Scientist: The target is a rubrerythrin diiron-binding domain-containing protein from unclassified Chloroflexota: MNEGIDFALSVLRQAMGSELEGRALYLQAIERTEDELGQRMFRSLAQDEEEHLQILQVEYGAITGTGQWLDLEAAQKEELDPSLHLFPQEEEAIERLIPEDASDLDALEIAMDFERRGYRLYEKAATETSDPTAQAIFRFLVEEESRHFALLDNARDYLANQGIWYFDDLEKPFFEG

The starting design is a 66-residue minibinder: SREPFEEYIRELREQYGDDPEFQQIAQMYRDAMEELGDDGDPAEVRRAFIKFGTLFFFFLLKKESQ

A model of the two together, with the target as the first chain:
Amino acid sequence: MNEGIDFALSVLRQAMGSELEGRALYLQAIERTEDELGQRMFRSLAQDEEEHLQILQVEYGAITGTGQWLDLEAAQKEELDPSLHLFPQEEEAIERLIPEDASDLDALEIAMDFERRGYRLYEKAATETSDPTAQAIFRFLVEEESRHFALLDNARDYLANQGIWYFDDLEKPFFEG
Amino acid sequence: SREPFEEYIRELREQYGDDPEFQQIAQMYRDAMEELGDDGDPAEVRRAFIKFGTLFFFFLLKKESQ
């Protein structure tokens, strides 16, 4: 029992750390991307990382509080105190993940490598976790990382081959008017 | 029941009990649970677990970066 809780907390800490790194990476990508469409793509990805972090925060609290996973739908509906949406202070989050002299293509390749690592983290977690609720949560995150990689890969192809940014956010509205 | 979270804190205290930041977070938790009382609203208790779990997570993350 305690070993199962220790494993869950260890996996959740790795996951939360990965989502924090992803958010920081995408914020840095926005900072050095001049194209508005590219900026919107990276902002959408940063927002997804924030949403994933919130789900993981709920699960961490559930495990530490009750020793039980909360199903994904319930975790997505949990309202977090706004003060818990705070990320590390800007100085603490300023670890340089994308070199300042990186090109747009360099930034996309770095992001794709990050998403590949996240995919492997969650796939391993889903395989190693015996709890069906936990498996569903990590499978959801695997699907999210796969979507992020595909989006970045497509953008990279357009930029490399046609010199233009491409971002088709059918799942996320940019403008309502 | 708050016993699983109390055990979590005890395990952290074994390693970080002398750390002033740990002591502060642990005291904030105890103060919050005393305010809620033994028969506190289950939803408020759950939110407290999320809050303090998050605070301890950031504490641990900071320690790993040192």

How does it sit?

Colleague: It uses its first and third helices. In helix 1, P4, F5 and Y8 gather around the target's T64 and G65. In helix 3, I50 meets target V58, T54 hydrogen-bonds to target Q57, and F57 and F58 lie against target L20. These structures and all the binding effects are computed, not measured, so they may be mistaken.

Scientist: What does T54->N + F58->Y do to the binder?

Colleague: It is expected to help, and becomes the parent sequence. In helix 3, N54 stays beside target L84 and hydrogen-bonds to the backbone of target Q57. Y58 trades the target's L20 for F87 and P88, and also bonds to Q57. The new hydroxyl may suit this partly polar patch, but neither mutation is tested alone.

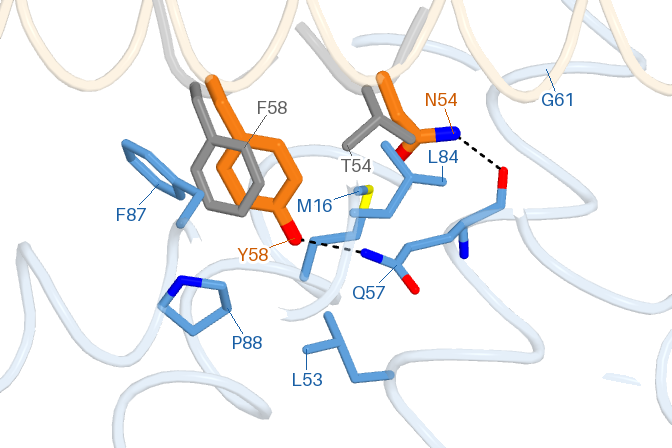
T54->N + F58->Y near target Q57, L84 and F87, with old side chains gray, new ones orange and target residues blue. These views use one predicted model apiece and draw its polar contacts as dashes; a bond that most other predictions lack is treated as absent in the text.

Scientist: And P4->E + F49->Y + L55->A?

Colleague: A large predicted loss, with no reliable placement on the target. In the parent, F49 rests against target G65, P4 grazes the same area, and L55 brushes target L84. Extra polarity near G65 may be unwelcome, though the cause is unresolved.

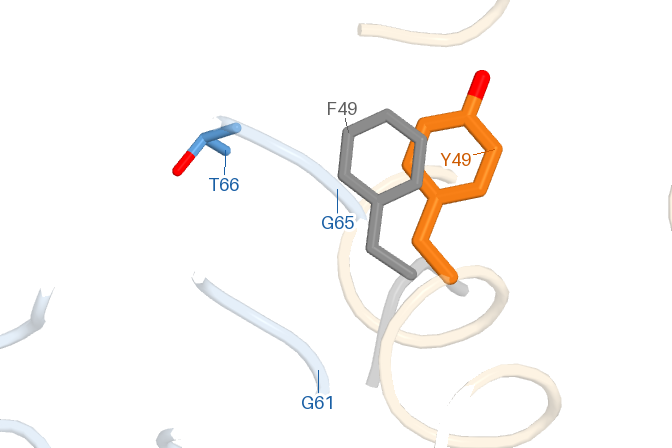
F49->Y beside target G61, G65 and T66.

Scientist: How about K51->G + Y58->V?

Colleague: That is expected to hurt badly, and the binding mode becomes uncertain. It removes K51's salt bridge to target D81 and the ring that reaches target F87. Glycine also tends to destabilize helices.

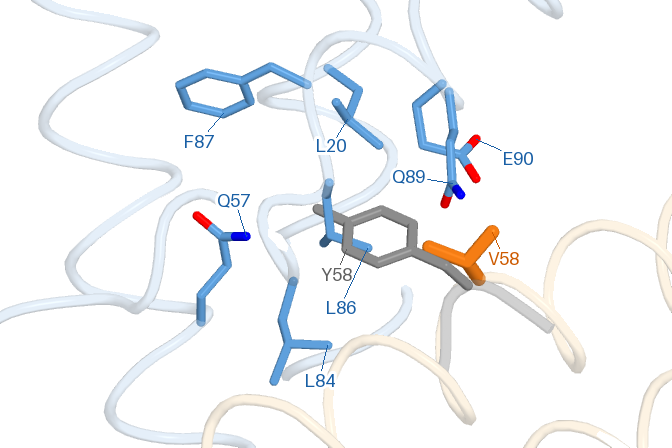
Y58->V near target Q57, L86 and F87.

Scientist: What about K51->Q + N54->Q + Y58->F?

Colleague: The predicted loss is large, and no dependable pose emerges. These look conservative, but they remove the charge facing target D81, lengthen one side chain bonding to target Q57 and strip the hydroxyl from another. Together they probably disrupt the polar pairings.

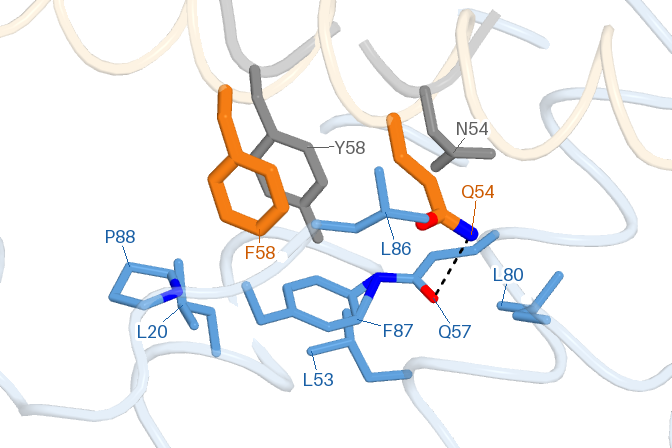
N54->Q + Y58->F near target Q57, L86 and F87.

Scientist: Where does I50->Y + G53->N + S65->R lead?

Colleague: To a predicted gain and a new parent sequence. The pose shifts. Y50 keeps target V58 and spreads to Q57, L80 and L84. Where G53 hardly reached the target, N53 lies against its Y60 and hydrogen-bonds to T64. N54 now bonds to Q57's side chain and L84's backbone, while F5 and F49 leave target G65. R65 has no lasting contact, so fuller coverage by helix 3 is the likelier explanation.

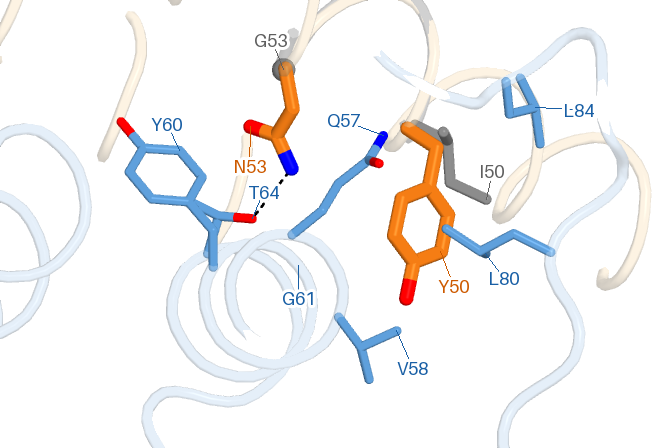
I50->Y + G53->N near target V58, Y60, T64 and L84, with the old binder laid onto the new pose.

Scientist: What happens with R10->E + M28->A + K63->L?

Colleague: A steep predicted loss, with no clear docking position. These sit in helices 1, 2 and 3 respectively, and none regularly touches the target, so contacts don't explain it.

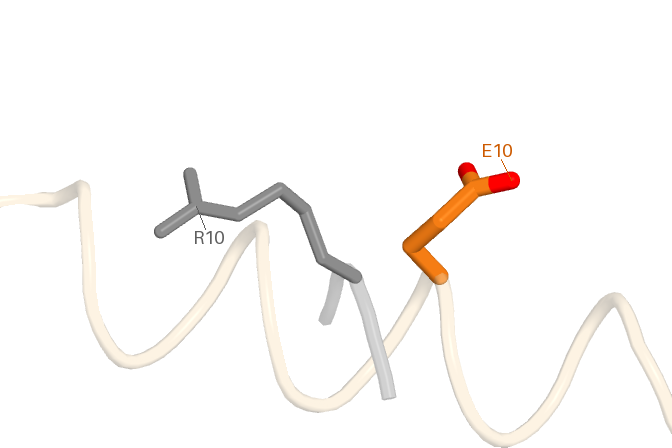
R10->E, with no target residue close enough to draw.

Scientist: And P4->F + L55->K?

Colleague: This variant is expected to hurt severely and cannot be placed with confidence. A bulky ring replaces the proline against target G65, and a charge replaces a leucine that has no consistent target contact. Either could be responsible.

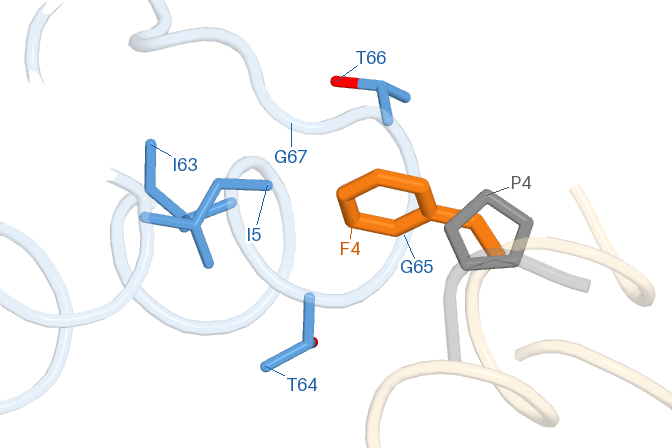
P4->F near target I5, T64 and G65, with the variant laid onto the parent's pose.

Scientist: What about P4->F + R47->K?

Colleague: Again the predicted loss is large and the pose unsettled. R47, in helix 3, only skims target L84, and lysine keeps its charge. That casts suspicion on the shared F4 in this parent, without isolating it.

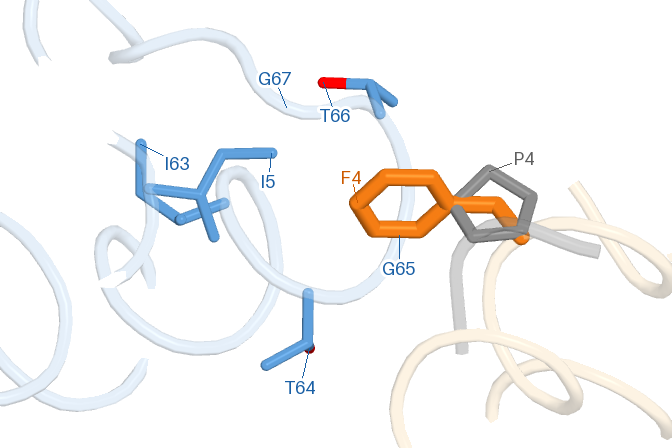
P4->F beside target G65, T66 and G67, overlaid on the parent's pose.

Scientist: And P4->F + F49->Q?

Colleague: This pair is expected to help, and is carried forward as the parent sequence. Where proline met only target G65, F4 covers I5 and the stretch from T64 to G67. F5 loses its backbone bond to target T64, but S1 gains one to G65, and R47 bonds to target S83. Position 49 has no stable target contact before or after. Since F4 fares poorly in both variants retaining F49, glutamine may make room for it, though that is an inference.

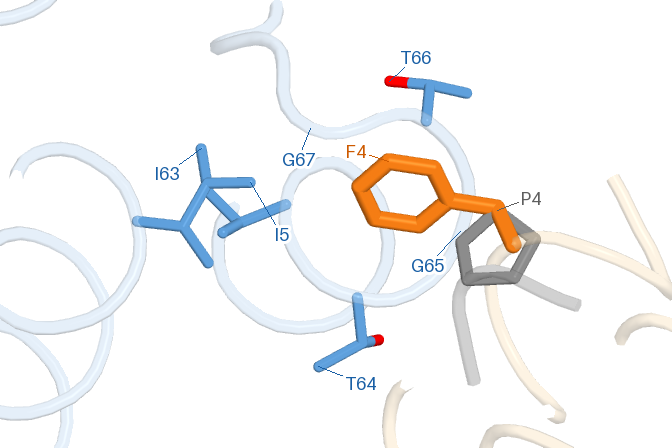
P4->F among target I5, T64, G65, T66 and G67.

Scientist: How does L60->F + R65->F fare?

Colleague: It brings a heavy predicted loss, leaving the placement in doubt. Late in helix 3, L60 leans on target R13 and R65 just reaches target A93. The rings may crowd this edge or expose too much nonpolar surface.

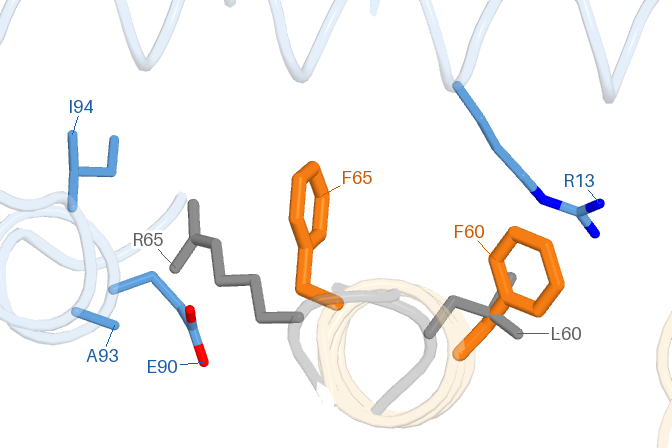
L60->F + R65->F near target R13 and A93, overlaid on the parent's pose.

Scientist: What of Y8->S + R65->Y?

Colleague: That is expected to hurt greatly, and no convincing pose remains. Y8 nestles against target L9 and T64 and hydrogen-bonds to R13 and Y60. Serine keeps a hydroxyl but lacks the reach, a plausible cause, although position 65 changes too.

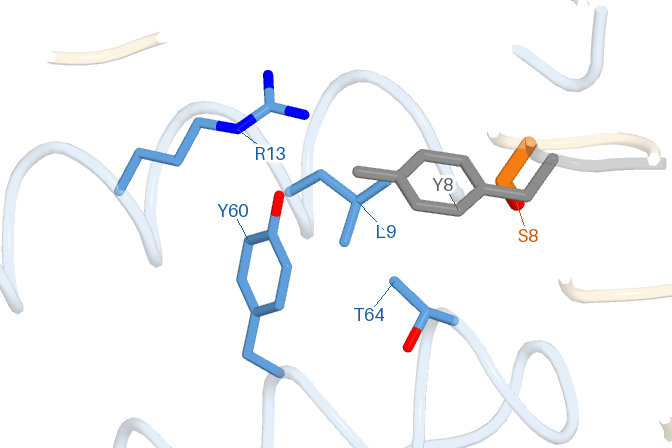
Y8->S near target L9, R13, Y60 and T64, overlaid on the parent's pose.

Scientist: And R47->M + Y50->D?

Colleague: A large predicted loss. M47 still touches target D81 and L84, but loses the salt bridge to D81 and the hydrogen bond to S83. D50 retains only L84 from tyrosine's broad footprint. A short, charged side chain seems ill suited to that largely nonpolar surface.

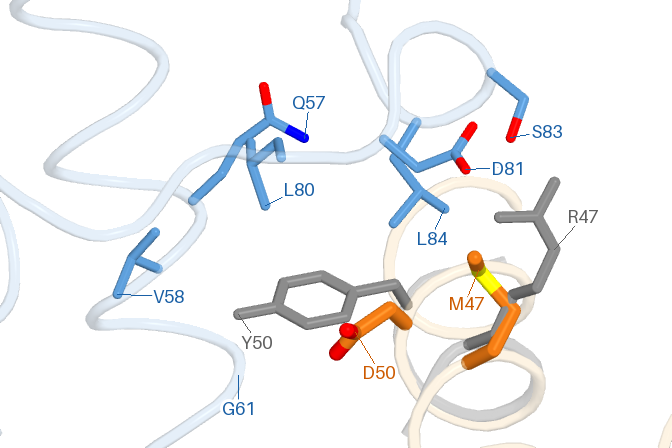
R47->M + Y50->D near target V58, D81, S83 and L84.

Scientist: What does R10->E + R47->K + K62->R do?

Colleague: Predicted binding is about unchanged, so the parent stays. K47 keeps the salt bridge to target D81 but drops the S83 bond, suggesting that charge matters more. R62, in helix 3, gains a salt bridge to target E92, and Y58 picks up target L20 and E92, without net benefit. E10 stays off the interface and is tolerated here.

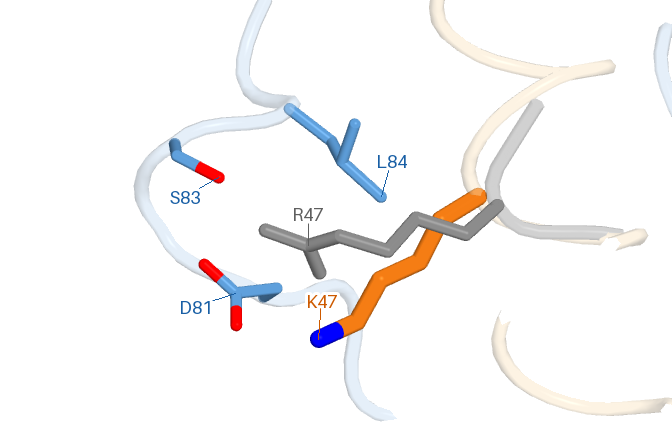
R47->K beside target D81, S83 and L84.

Scientist: How about F4->W + F5->S?

Colleague: Those are expected to hurt sharply, with no trustworthy pose. Tryptophan may be too big for F4's place near target I5 and G65, while serine removes the ring against target T64. Their effects cannot be separated.

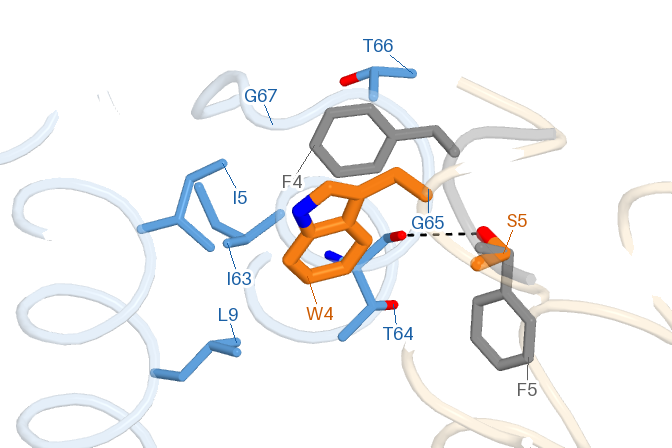
F4->W + F5->S near target I5, T64 and G65.

Scientist: And A26->V + E34->A + K62->R?

Colleague: The prediction is essentially neutral, and the parent is kept. Positions 26 and 34, in helix 2, stay clear of the target, while Y58 adds contact with target P88 and Q89. R62 finds no steady partner this time, so its earlier salt bridge looks unreliable.

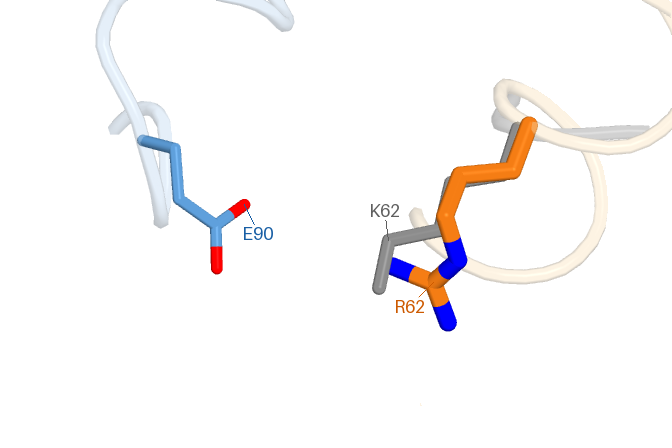
K62->R near target E90.

Scientist: What comes of S1->F + F57->Y + R65->L?

Colleague: A major predicted loss, and the complex is no longer well defined. F57 sits among target R13, M16 and L86, where a hydroxyl may fit poorly. But S1, whose backbone bonds to target G65, and the peripheral R65 also change, so blame is uncertain.

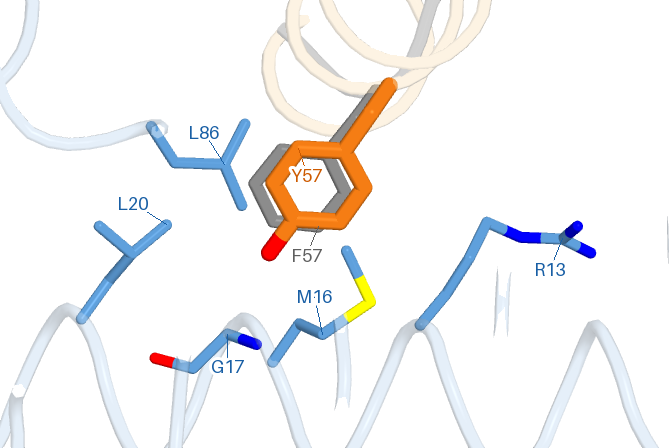
F57->Y near target R13, M16 and L86.

Scientist: And F5->T + F56->Q + Y58->D?

Colleague: Losing these rings is expected to hurt considerably, and the pose becomes doubtful. F56 only brushes target R13 and Y60, but F5 rests on target T64, and Y58 lies along target L86 and F87, bonding to the latter's backbone. Smaller polar residues probably cannot cover those surfaces.

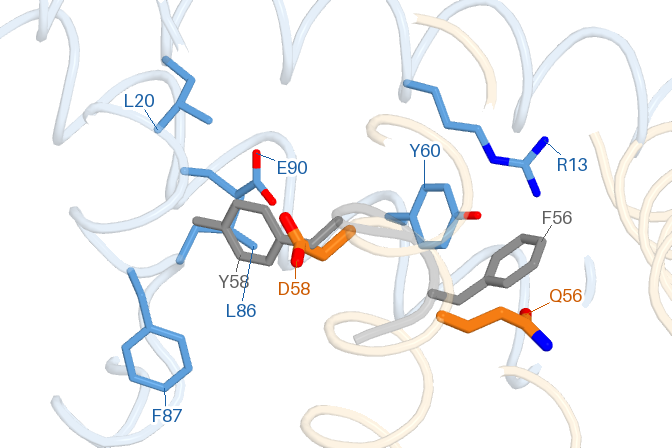
F56->Q + Y58->D near target Y60, L86 and F87, overlaid on the parent's pose.

Scientist: What about F4->Y + Y8->Q?

Colleague: The predicted loss is large, with no firm placement. Position 4 gains a hydroxyl near target I5, and position 8 loses the ring that holds its hydroxyl out to target R13 and Y60. This echoes the variant with Y8->S, though neither isolates position 8.

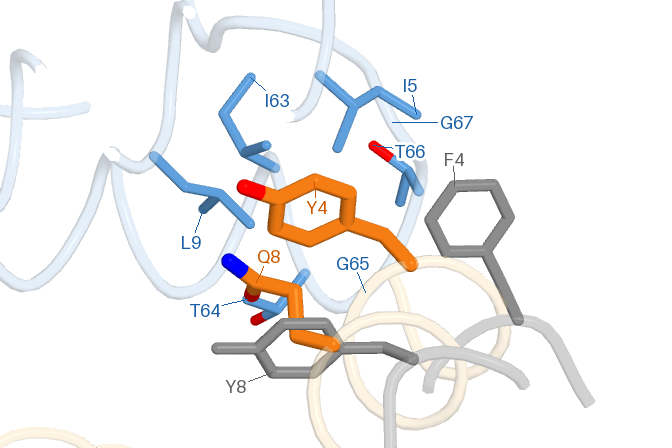
F4->Y + Y8->Q near target I5, R13 and Y60, overlaid on the parent's pose.

Scientist: Which design comes out best overall?

Colleague: The one carrying P4->F + F49->Q + I50->Y + G53->N + T54->N + F58->Y + S65->R. It is predicted to bind far better than the start, with a confidently modelled interface.

Its sequence is: SREFFEEYIRELREQYGDDPEFQQIAQMYRDAMEELGDDGDPAEVRRAQYKFNNLFFYFLLKKERQ

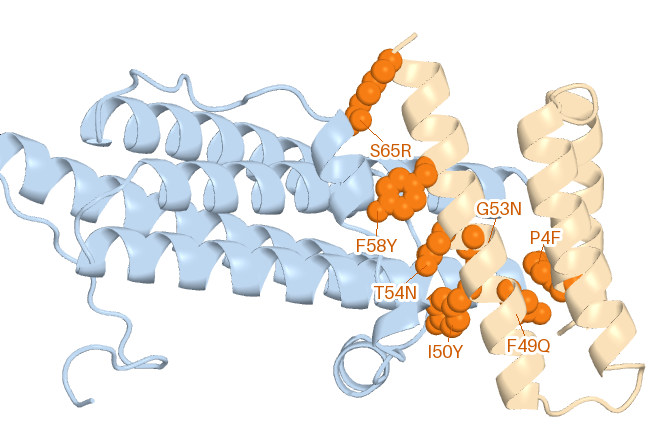
The final complex, with the target pale blue, the binder pale orange and side chains that differ from the start as orange spheres.

Scientist: So what does this target want from a binder?

Colleague: The predictions favor aromatic coverage with well-placed polar groups, although grouped mutations leave individual credit uncertain. On helix 1, that means F4 over target I5 and T64 to G67, accompanied by the binder's Q49, plus F5 against target T64 and Y8 reaching target R13 and Y60.

On helix 3, they favor a positive charge at 47 for target D81, Y50 across target V58, L80 and L84, and short amides at 53 and 54 for target T64 and Q57. F57 suits target M16 and L86, and Y58 suits target L86 and F87.

They disfavor variants that shrink those aromatics, put an acid at 50 or 58, remove the charge at 47, or add rings at 60 and 65. Even a change away from the interface cannot be assumed harmless.